# Side-chain replacements in a minibinder for a Nitrosospira FecR domain

The target is a FecR N-terminal domain-containing protein from an unclassified Nitrosospira.

Target sequence: MGDSQRDDVIWQTAVEWIIRQHESPLDAAAENELIAWLKKDPANRAAYEEASHLWLLTGLIPHSDKE

Starting minibinder: MNMKRLKKKLSKMMSRMLSILAKASDDESDLRRAFELARQILEVEDDEEEFIELIIEFIRVTFRLIKKLKSAKVRRKLYRDLLNFVREVVREMQ

All structures and binding effects described here are computed predictions, not laboratory measurements.

## Design 1: R80W, L83V, N84T, R87H

The starting sequence is the initial working design, and these replacements all fall on its helix 4. Arg80 rests against the target's Gln12 and Val15 and forms a salt bridge with Glu16, while Leu83 packs against Val15, Ile19, Leu54 and Trp55. Asn84 hydrogen-bonds to the target's Trp11 and Gln12, and Arg87 lies along Trp11, Glu50 and Leu54, forming a salt bridge with Glu50.

The combination is predicted to be strongly deleterious and is dropped. No reliable binding arrangement emerges. Losing charge pairs while shrinking a central hydrophobic residue could explain this, but the effects cannot be separated.

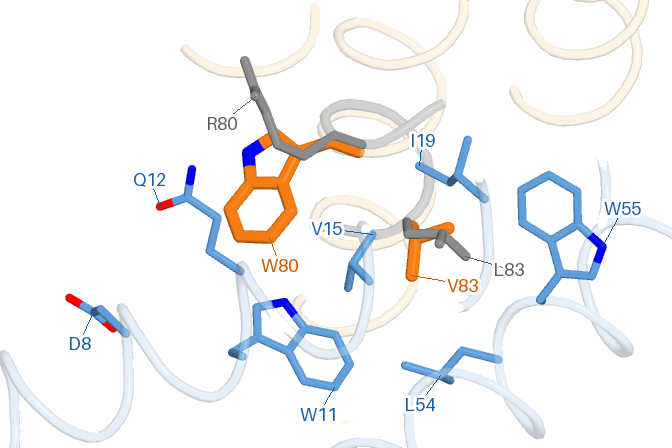
Binder replacements L83V and R80W near target Trp11, Gln12, Val15 and Trp55, with old side chains gray, new ones orange and target residues blue. Here and below, any dashes link polar atoms that lie close in one sampled model; some don't hold up in repeat predictions, and the text doesn't count them.

## Design 2: R64K

Arg64, on binder helix 3, only grazes the target's Asp65. Lysine is predicted to be neutral here, so the working design keeps arginine. Lys64 makes no lasting target contact, although binder Arg60 picks up target Pro62. The original contact probably contributes little at this stage.

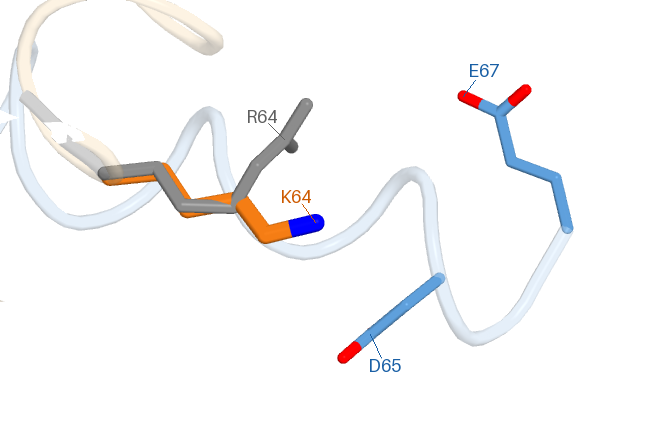
R64K with target Asp65 and Glu67.

## Design 3: R87V

This replacement changes only binder Arg87, which packs along target Trp11, Glu50 and Leu54 and pairs with the Glu50 charge. The predicted effect is severely deleterious, and valine is discarded. The binder's placement becomes uncertain. Arginine offers a long stem for packing and a positive tip, and short, uncharged valine probably substitutes for neither.

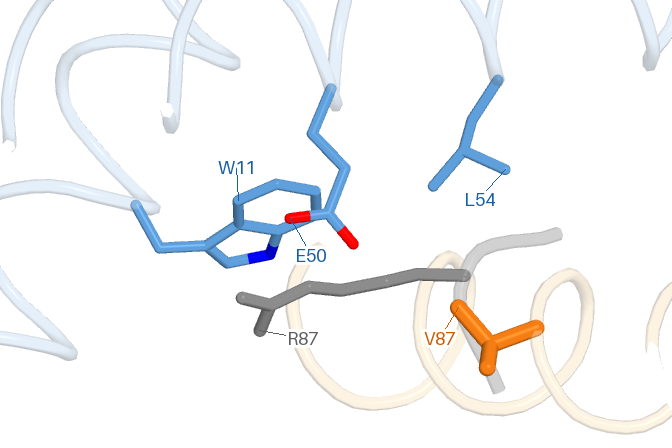
R87V with target Trp11, Glu50 and Leu54.

## Design 4: F63A, R75Q, Y79F, R87T

Phe63 on binder helix 3 leans on target Trp55. On helix 4, Arg75 forms a salt bridge with target Glu23, Tyr79 packs against Ile19 and Trp55, and Arg87 spans Trp11, Glu50 and Leu54.

Together, the replacements are predicted to be highly deleterious and are not kept. The complex cannot be modelled with confidence. Removing both arginines and an aromatic ring plausibly costs both charge pairing and packing.

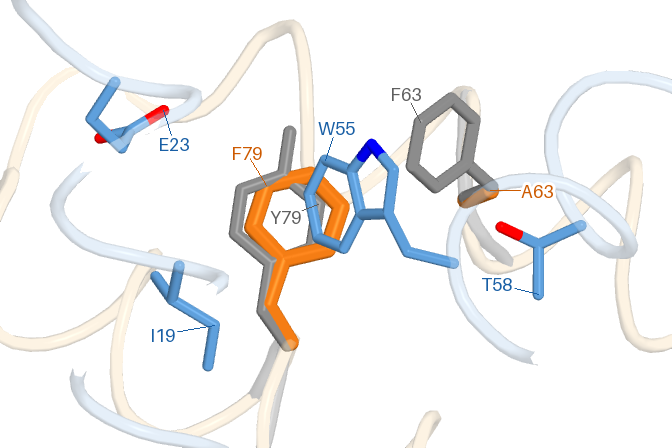
Y79F and F63A laid onto the earlier design's pose, with target Ile19, Glu23, Trp55 and Thr58.

## Design 5: R75W

Here binder Arg75, the salt-bridge partner of target Glu23, is changed alone. Tryptophan is predicted to be strongly deleterious, leaving the working design unchanged. There is no dependable pose to inspect, but a neutral indole cannot balance a carboxylate's charge, so the lost pairing is a likely cause. Its bulk may also matter.

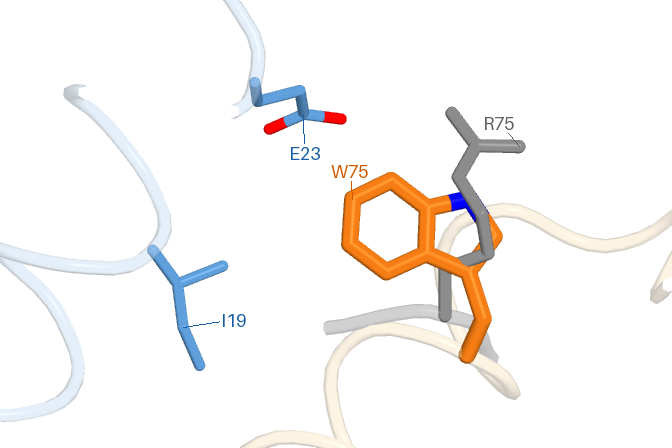
R75W with target Ile19 and Glu23.

## Design 6: E57L, F63Y, R75G, R87I

On binder helix 3, Glu57 has no steady target contact and Phe63 touches target Trp55. Arg75 and Arg87 pair with target Glu23 and Glu50, respectively.

A large deleterious effect is predicted, and the set is abandoned. The binder finds no convincing position. Both arginine positions have already proved sensitive, and glycine may also loosen helix 4, so this says little about E57L or F63Y.

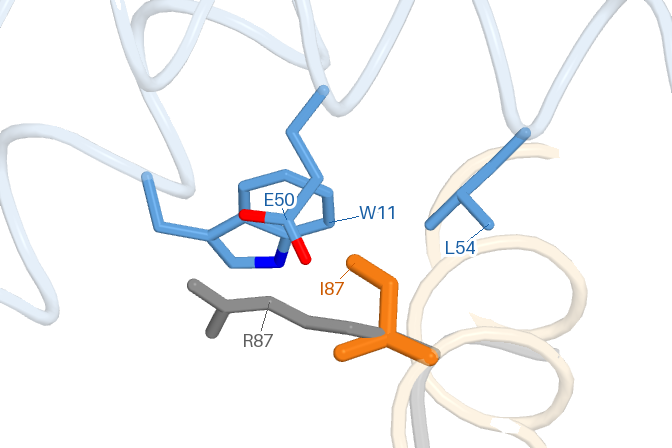
R87I laid onto the earlier design's pose, with target Trp11, Glu50 and Leu54.

## Design 7: R60Q, K68R, L83A, N84F

Arg60 on binder helix 3 contacts the target's loop residues Ile61 and Ser64, while Lys68 on the same helix has no regular partner. Leu83 sits against target Val15, Ile19, Leu54 and Trp55, and Asn84 hydrogen-bonds to Trp11 and Gln12.

This set is predicted to be severely deleterious and is dropped. Its bound structure is unresolved. Alanine would leave the hydrophobic patch underfilled, and phenylalanine cannot make asparagine's hydrogen bonds, though neither effect is isolated.

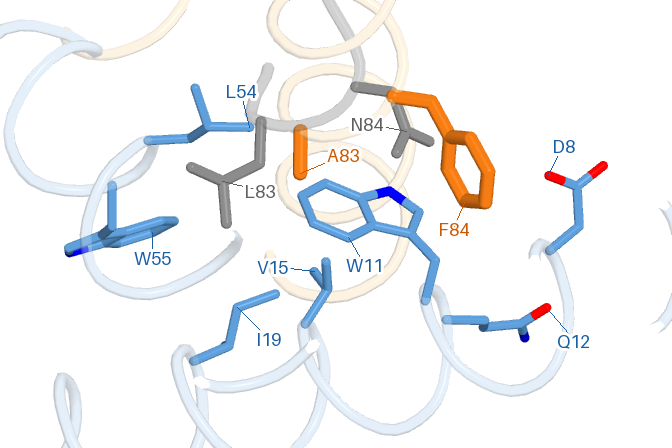
L83A and N84F with target residues including Trp11, Gln12, Val15, Ile19, Leu54 and Trp55.

## Design 8: Y79N

Tyr79 on binder helix 4 packs against target Ile19 and Trp55. Asparagine is predicted to be deleterious, so tyrosine stays.

Asn79 still touches both residues. Elsewhere, binder Arg60 gains target Pro62 and binder Phe63 gains Gly59, while Arg87 loses its packing against target Glu50. The smaller amide probably fits this site less fully than tyrosine's side chain, despite having the same neighbors.

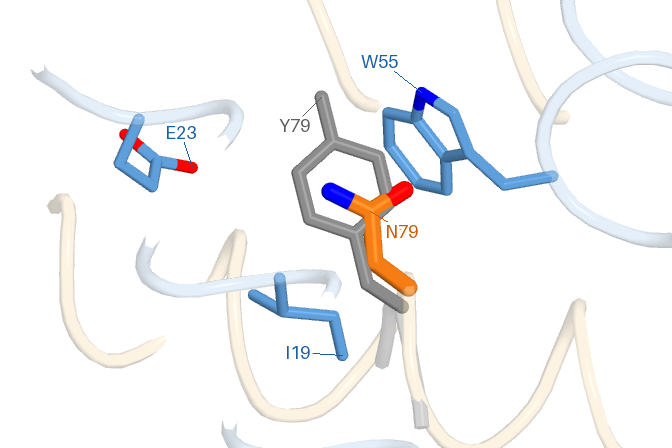
Y79N with target Ile19, Glu23 and Trp55.

## Design 9: N84I

Binder Asn84 hydrogen-bonds to target Trp11 and Gln12. Changing it alone to isoleucine is predicted to be strongly deleterious, and the replacement is rejected. No trustworthy pose remains. Isoleucine is of broadly similar size but has no side-chain donor or acceptor, which suggests that this position needs polar chemistry.

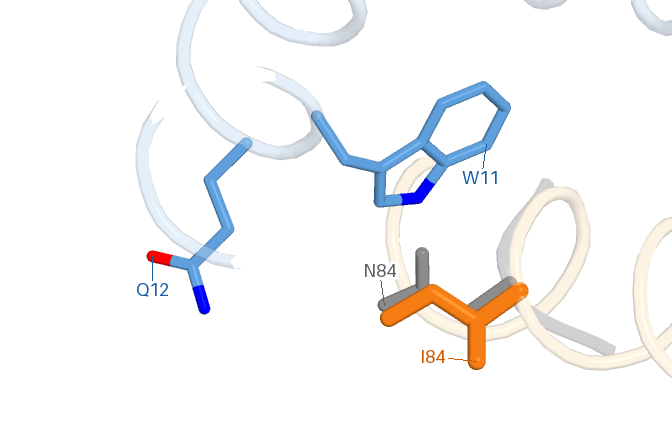
N84I with target Trp11 and Gln12.

## Design 10: E57P, R64Y, R75A, L83V

Binder Glu57 lacks a steady partner and Arg64 brushes target Asp65. Arg75 pairs with target Glu23, and Leu83 covers Val15, Ile19, Leu54 and Trp55.

The prediction is again highly deleterious, so nothing carries forward. How the binder would sit is unclear. Proline may distort helix 3, alanine removes a charge pair, and valine has less reach than leucine; any of these could contribute.

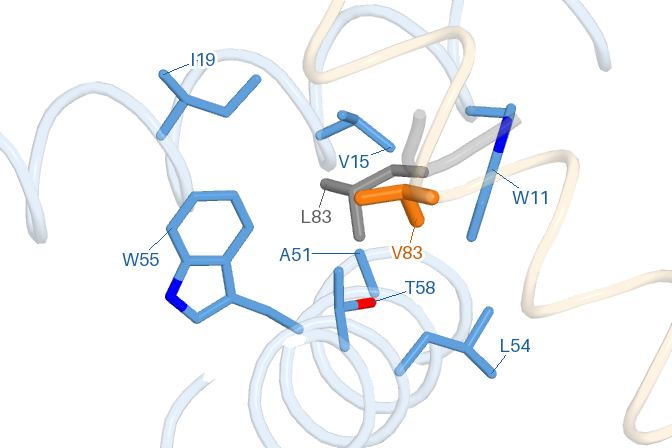
L83V with target residues including Val15, Ile19, Leu54 and Trp55.

## Design 11: Y79F

This replacement removes just the hydroxyl from binder Tyr79, which lies against target Ile19 and Trp55. It is predicted to be deleterious and is not adopted.

Phe79 keeps both contacts, so they do not explain the loss. With asparagine also falling short, the site seems to prefer the ring and hydroxyl together, although no specific partner for the hydroxyl is identified.

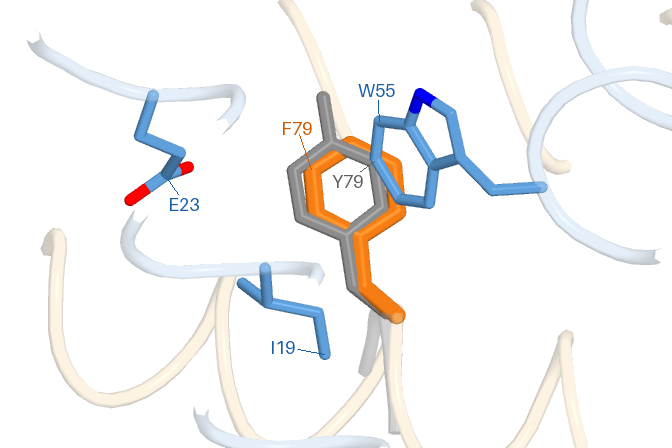
Y79F with target Ile19, Glu23 and Trp55.

## Design 12: E36R, L54Y, E57S, K77E

These binder residues are Glu36 on helix 2, Leu54 and Glu57 on helix 3, and Lys77 on helix 4. None is in steady contact with the target.

The combination is predicted to be beneficial and becomes the working design. Ser57 just reaches target His63, while the other new side chains make no lasting contact. That hardly accounts for the gain. Less negative charge on helices 2 and 3 may suit this acidic target, but no single replacement can be credited.

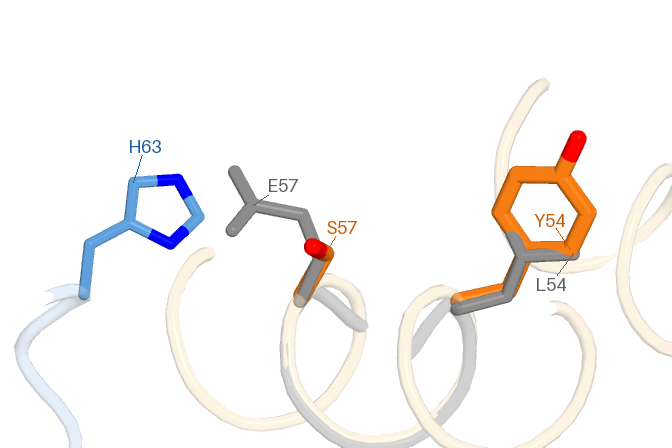
Binder replacements E57S and L54Y with target His63.

## Design 13: R32D, S57E, F63L, E77K

Binder Arg32, on helix 2, and Glu77 have no regular target partners, and Ser57 lightly touches target His63. Phe63 now packs against target Trp55, Thr58 and Gly59.

The predicted effect is deleterious, and the working design stands. Leu63 only skims Thr58, and positions 32, 57 and 77 make no steady contact. Lost aromatic packing is a reasonable explanation, but the set also adds negative charge and reverses part of design 12.

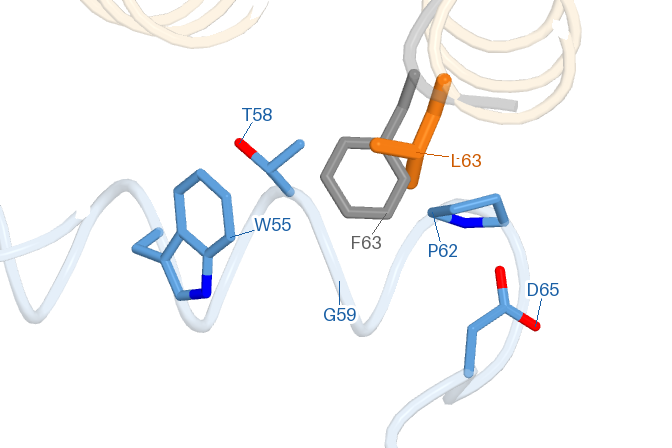
F63L with target residues including Trp55, Thr58 and Gly59.

## Design 14: I52Q, F63L, N84I, V86F

On binder helix 3, Ile52 makes no lasting target contact and Phe63 covers target Trp55, Thr58 and Gly59. On helix 4, Asn84 hydrogen-bonds to target Trp11 and Val86 rests on target Leu54.

This design is predicted to be severely deleterious and is set aside. It yields no credible complex. N84I had a similar effect alone, so the result cannot show whether the other replacements are tolerated.

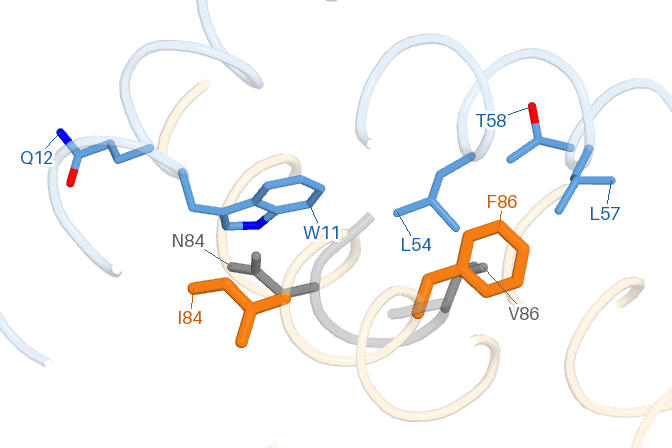
V86F and N84I with target Trp11, Gln12, Leu54, Leu57 and Thr58.

## Design 15: F63N, R75H, R80A, R87Y

Binder Phe63 packs around target Trp55, while Arg75, Arg80 and Arg87 form salt bridges with target Glu23, Glu16 and Glu50, respectively. Arg80 also touches Val15, and Arg87 touches Trp11 and Leu54.

The replacements are predicted to be strongly deleterious and are discarded. The binding mode is left uncertain. Histidine is mostly uncharged at neutral pH, so helix 4 probably loses all of these charge pairs.

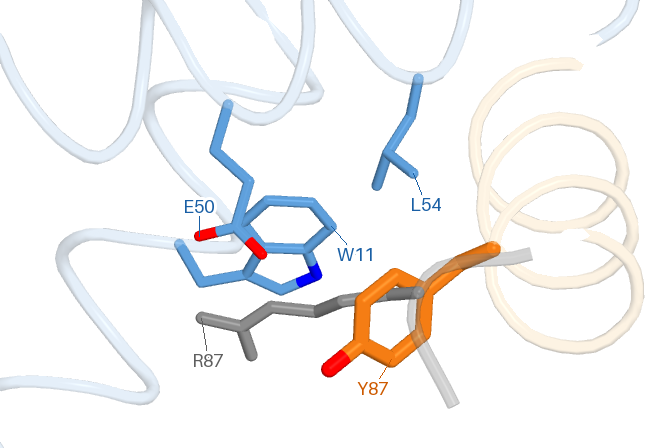
R87Y with target Trp11, Glu50 and Leu54.

## Design 16: I56L

Ile56 on binder helix 3 packs against Ile61 in the target's loop. Leucine is predicted to be beneficial and joins the working design.

Leu56 retains that contact. On helix 2, binder Arg33 now hydrogen-bonds to the backbone of target Glu67, and Arg36 to the backbones of Lys66 and Glu67. Leucine's different branching, or its greater helix propensity, may help the target's tail settle against the binder.

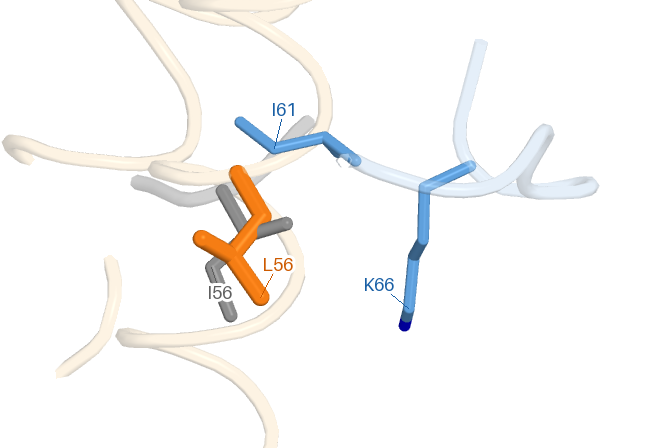
I56L with target Ile61 and Lys66.

## Design 17: R87K

Binder Arg87 packs against target Trp11, Glu50 and Leu54 and makes its salt bridge with Glu50. The conservative change to lysine is predicted to be deleterious, so arginine is retained.

Lys87 preserves the salt bridge and touches Trp11 and Leu54, but stops packing against Glu50. Binder Val90 also loses contact with target Leu54. Since lysine costs less than valine did, charge and reach seem to matter, with arginine's flat guanidinium probably improving the fit further.

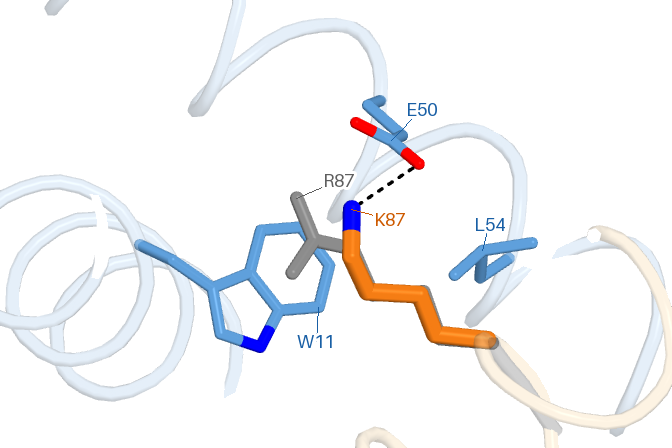
R87K with target Trp11, Glu50 and Leu54.

## Design 18: Q40K

Gln40 on binder helix 2 has no steady target contact. Lysine is predicted to be beneficial and is carried forward.

Lys40 has no regular partner either. Binder Ser57 loses a hydrogen bond to target Ser64 and its packing on Lys66, and Arg60 stops packing against Glu67. These changes do not explain the gain, though longer-range attraction to the acidic target might.

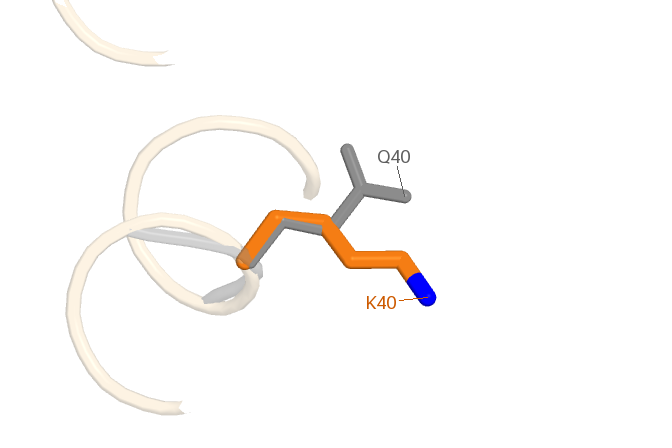
Q40K, with no target residue close enough to be drawn.

## What the predictions favor for this target

Design 18 is the best overall, combining E36R, Q40K, L54Y, I56L, E57S and K77E. Its interface is confidently modelled, and it is predicted to be a large improvement on the start.

Final sequence: MNMKRLKKKLSKMMSRMLSILAKASDDESDLRRAFRLARKILEVEDDEEEFIEYILSFIRVTFRLIKKLKSAKVRRELYRDLLNFVREVVREMQ

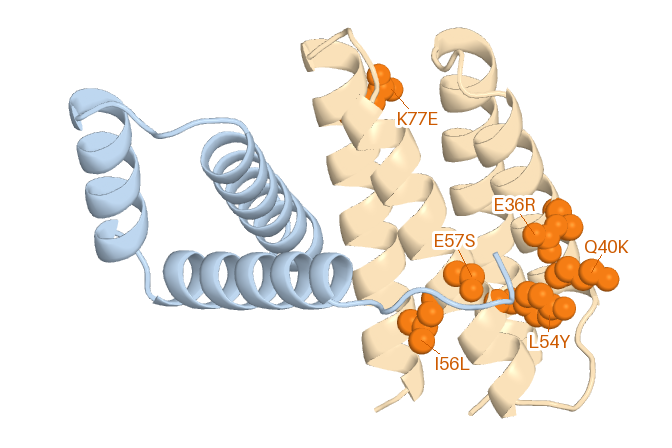
The final complex, with the target pale blue, the binder pale orange and side chains that differ from the start shown as orange spheres.

The predictions favor a hydrophobic center on the target's helices, covering Val15, Ile19, Leu54 and Trp55. The binder supplies Phe63, Tyr79 and Leu83, with Val86 and Val90 against target Leu54. Tyrosine is preferred at 79, while the case for keeping Phe63 and Leu83 rests on their contacts and on combined replacements.

Around that center, binder Arg75, Arg80 and Arg87 pair with target Glu23, Glu16 and Glu50, and the Asn84 amide hydrogen-bonds to Trp11 and Gln12. Single replacements support Arg75, Asn84 and Arg87; Arg80 is never tested alone.

The target's tail offers room for tuning. Binder Leu56, Ile59 and Arg60 hold target Ile61, with leucine preferred over isoleucine at 56. In the final model, binder Arg33 and Arg36 hydrogen-bond to the tail's backbone, Arg60 and Arg64 pair with target Glu67, and the binder's own Glu50 pairs with target Lys66. Positive charge on helix 2 appears helpful.

The predictions argue against hydrophobic replacements at binder positions 75, 84 and 87, against thinning the central packing, and against assuming that conservative changes such as Y79F or R87K come free.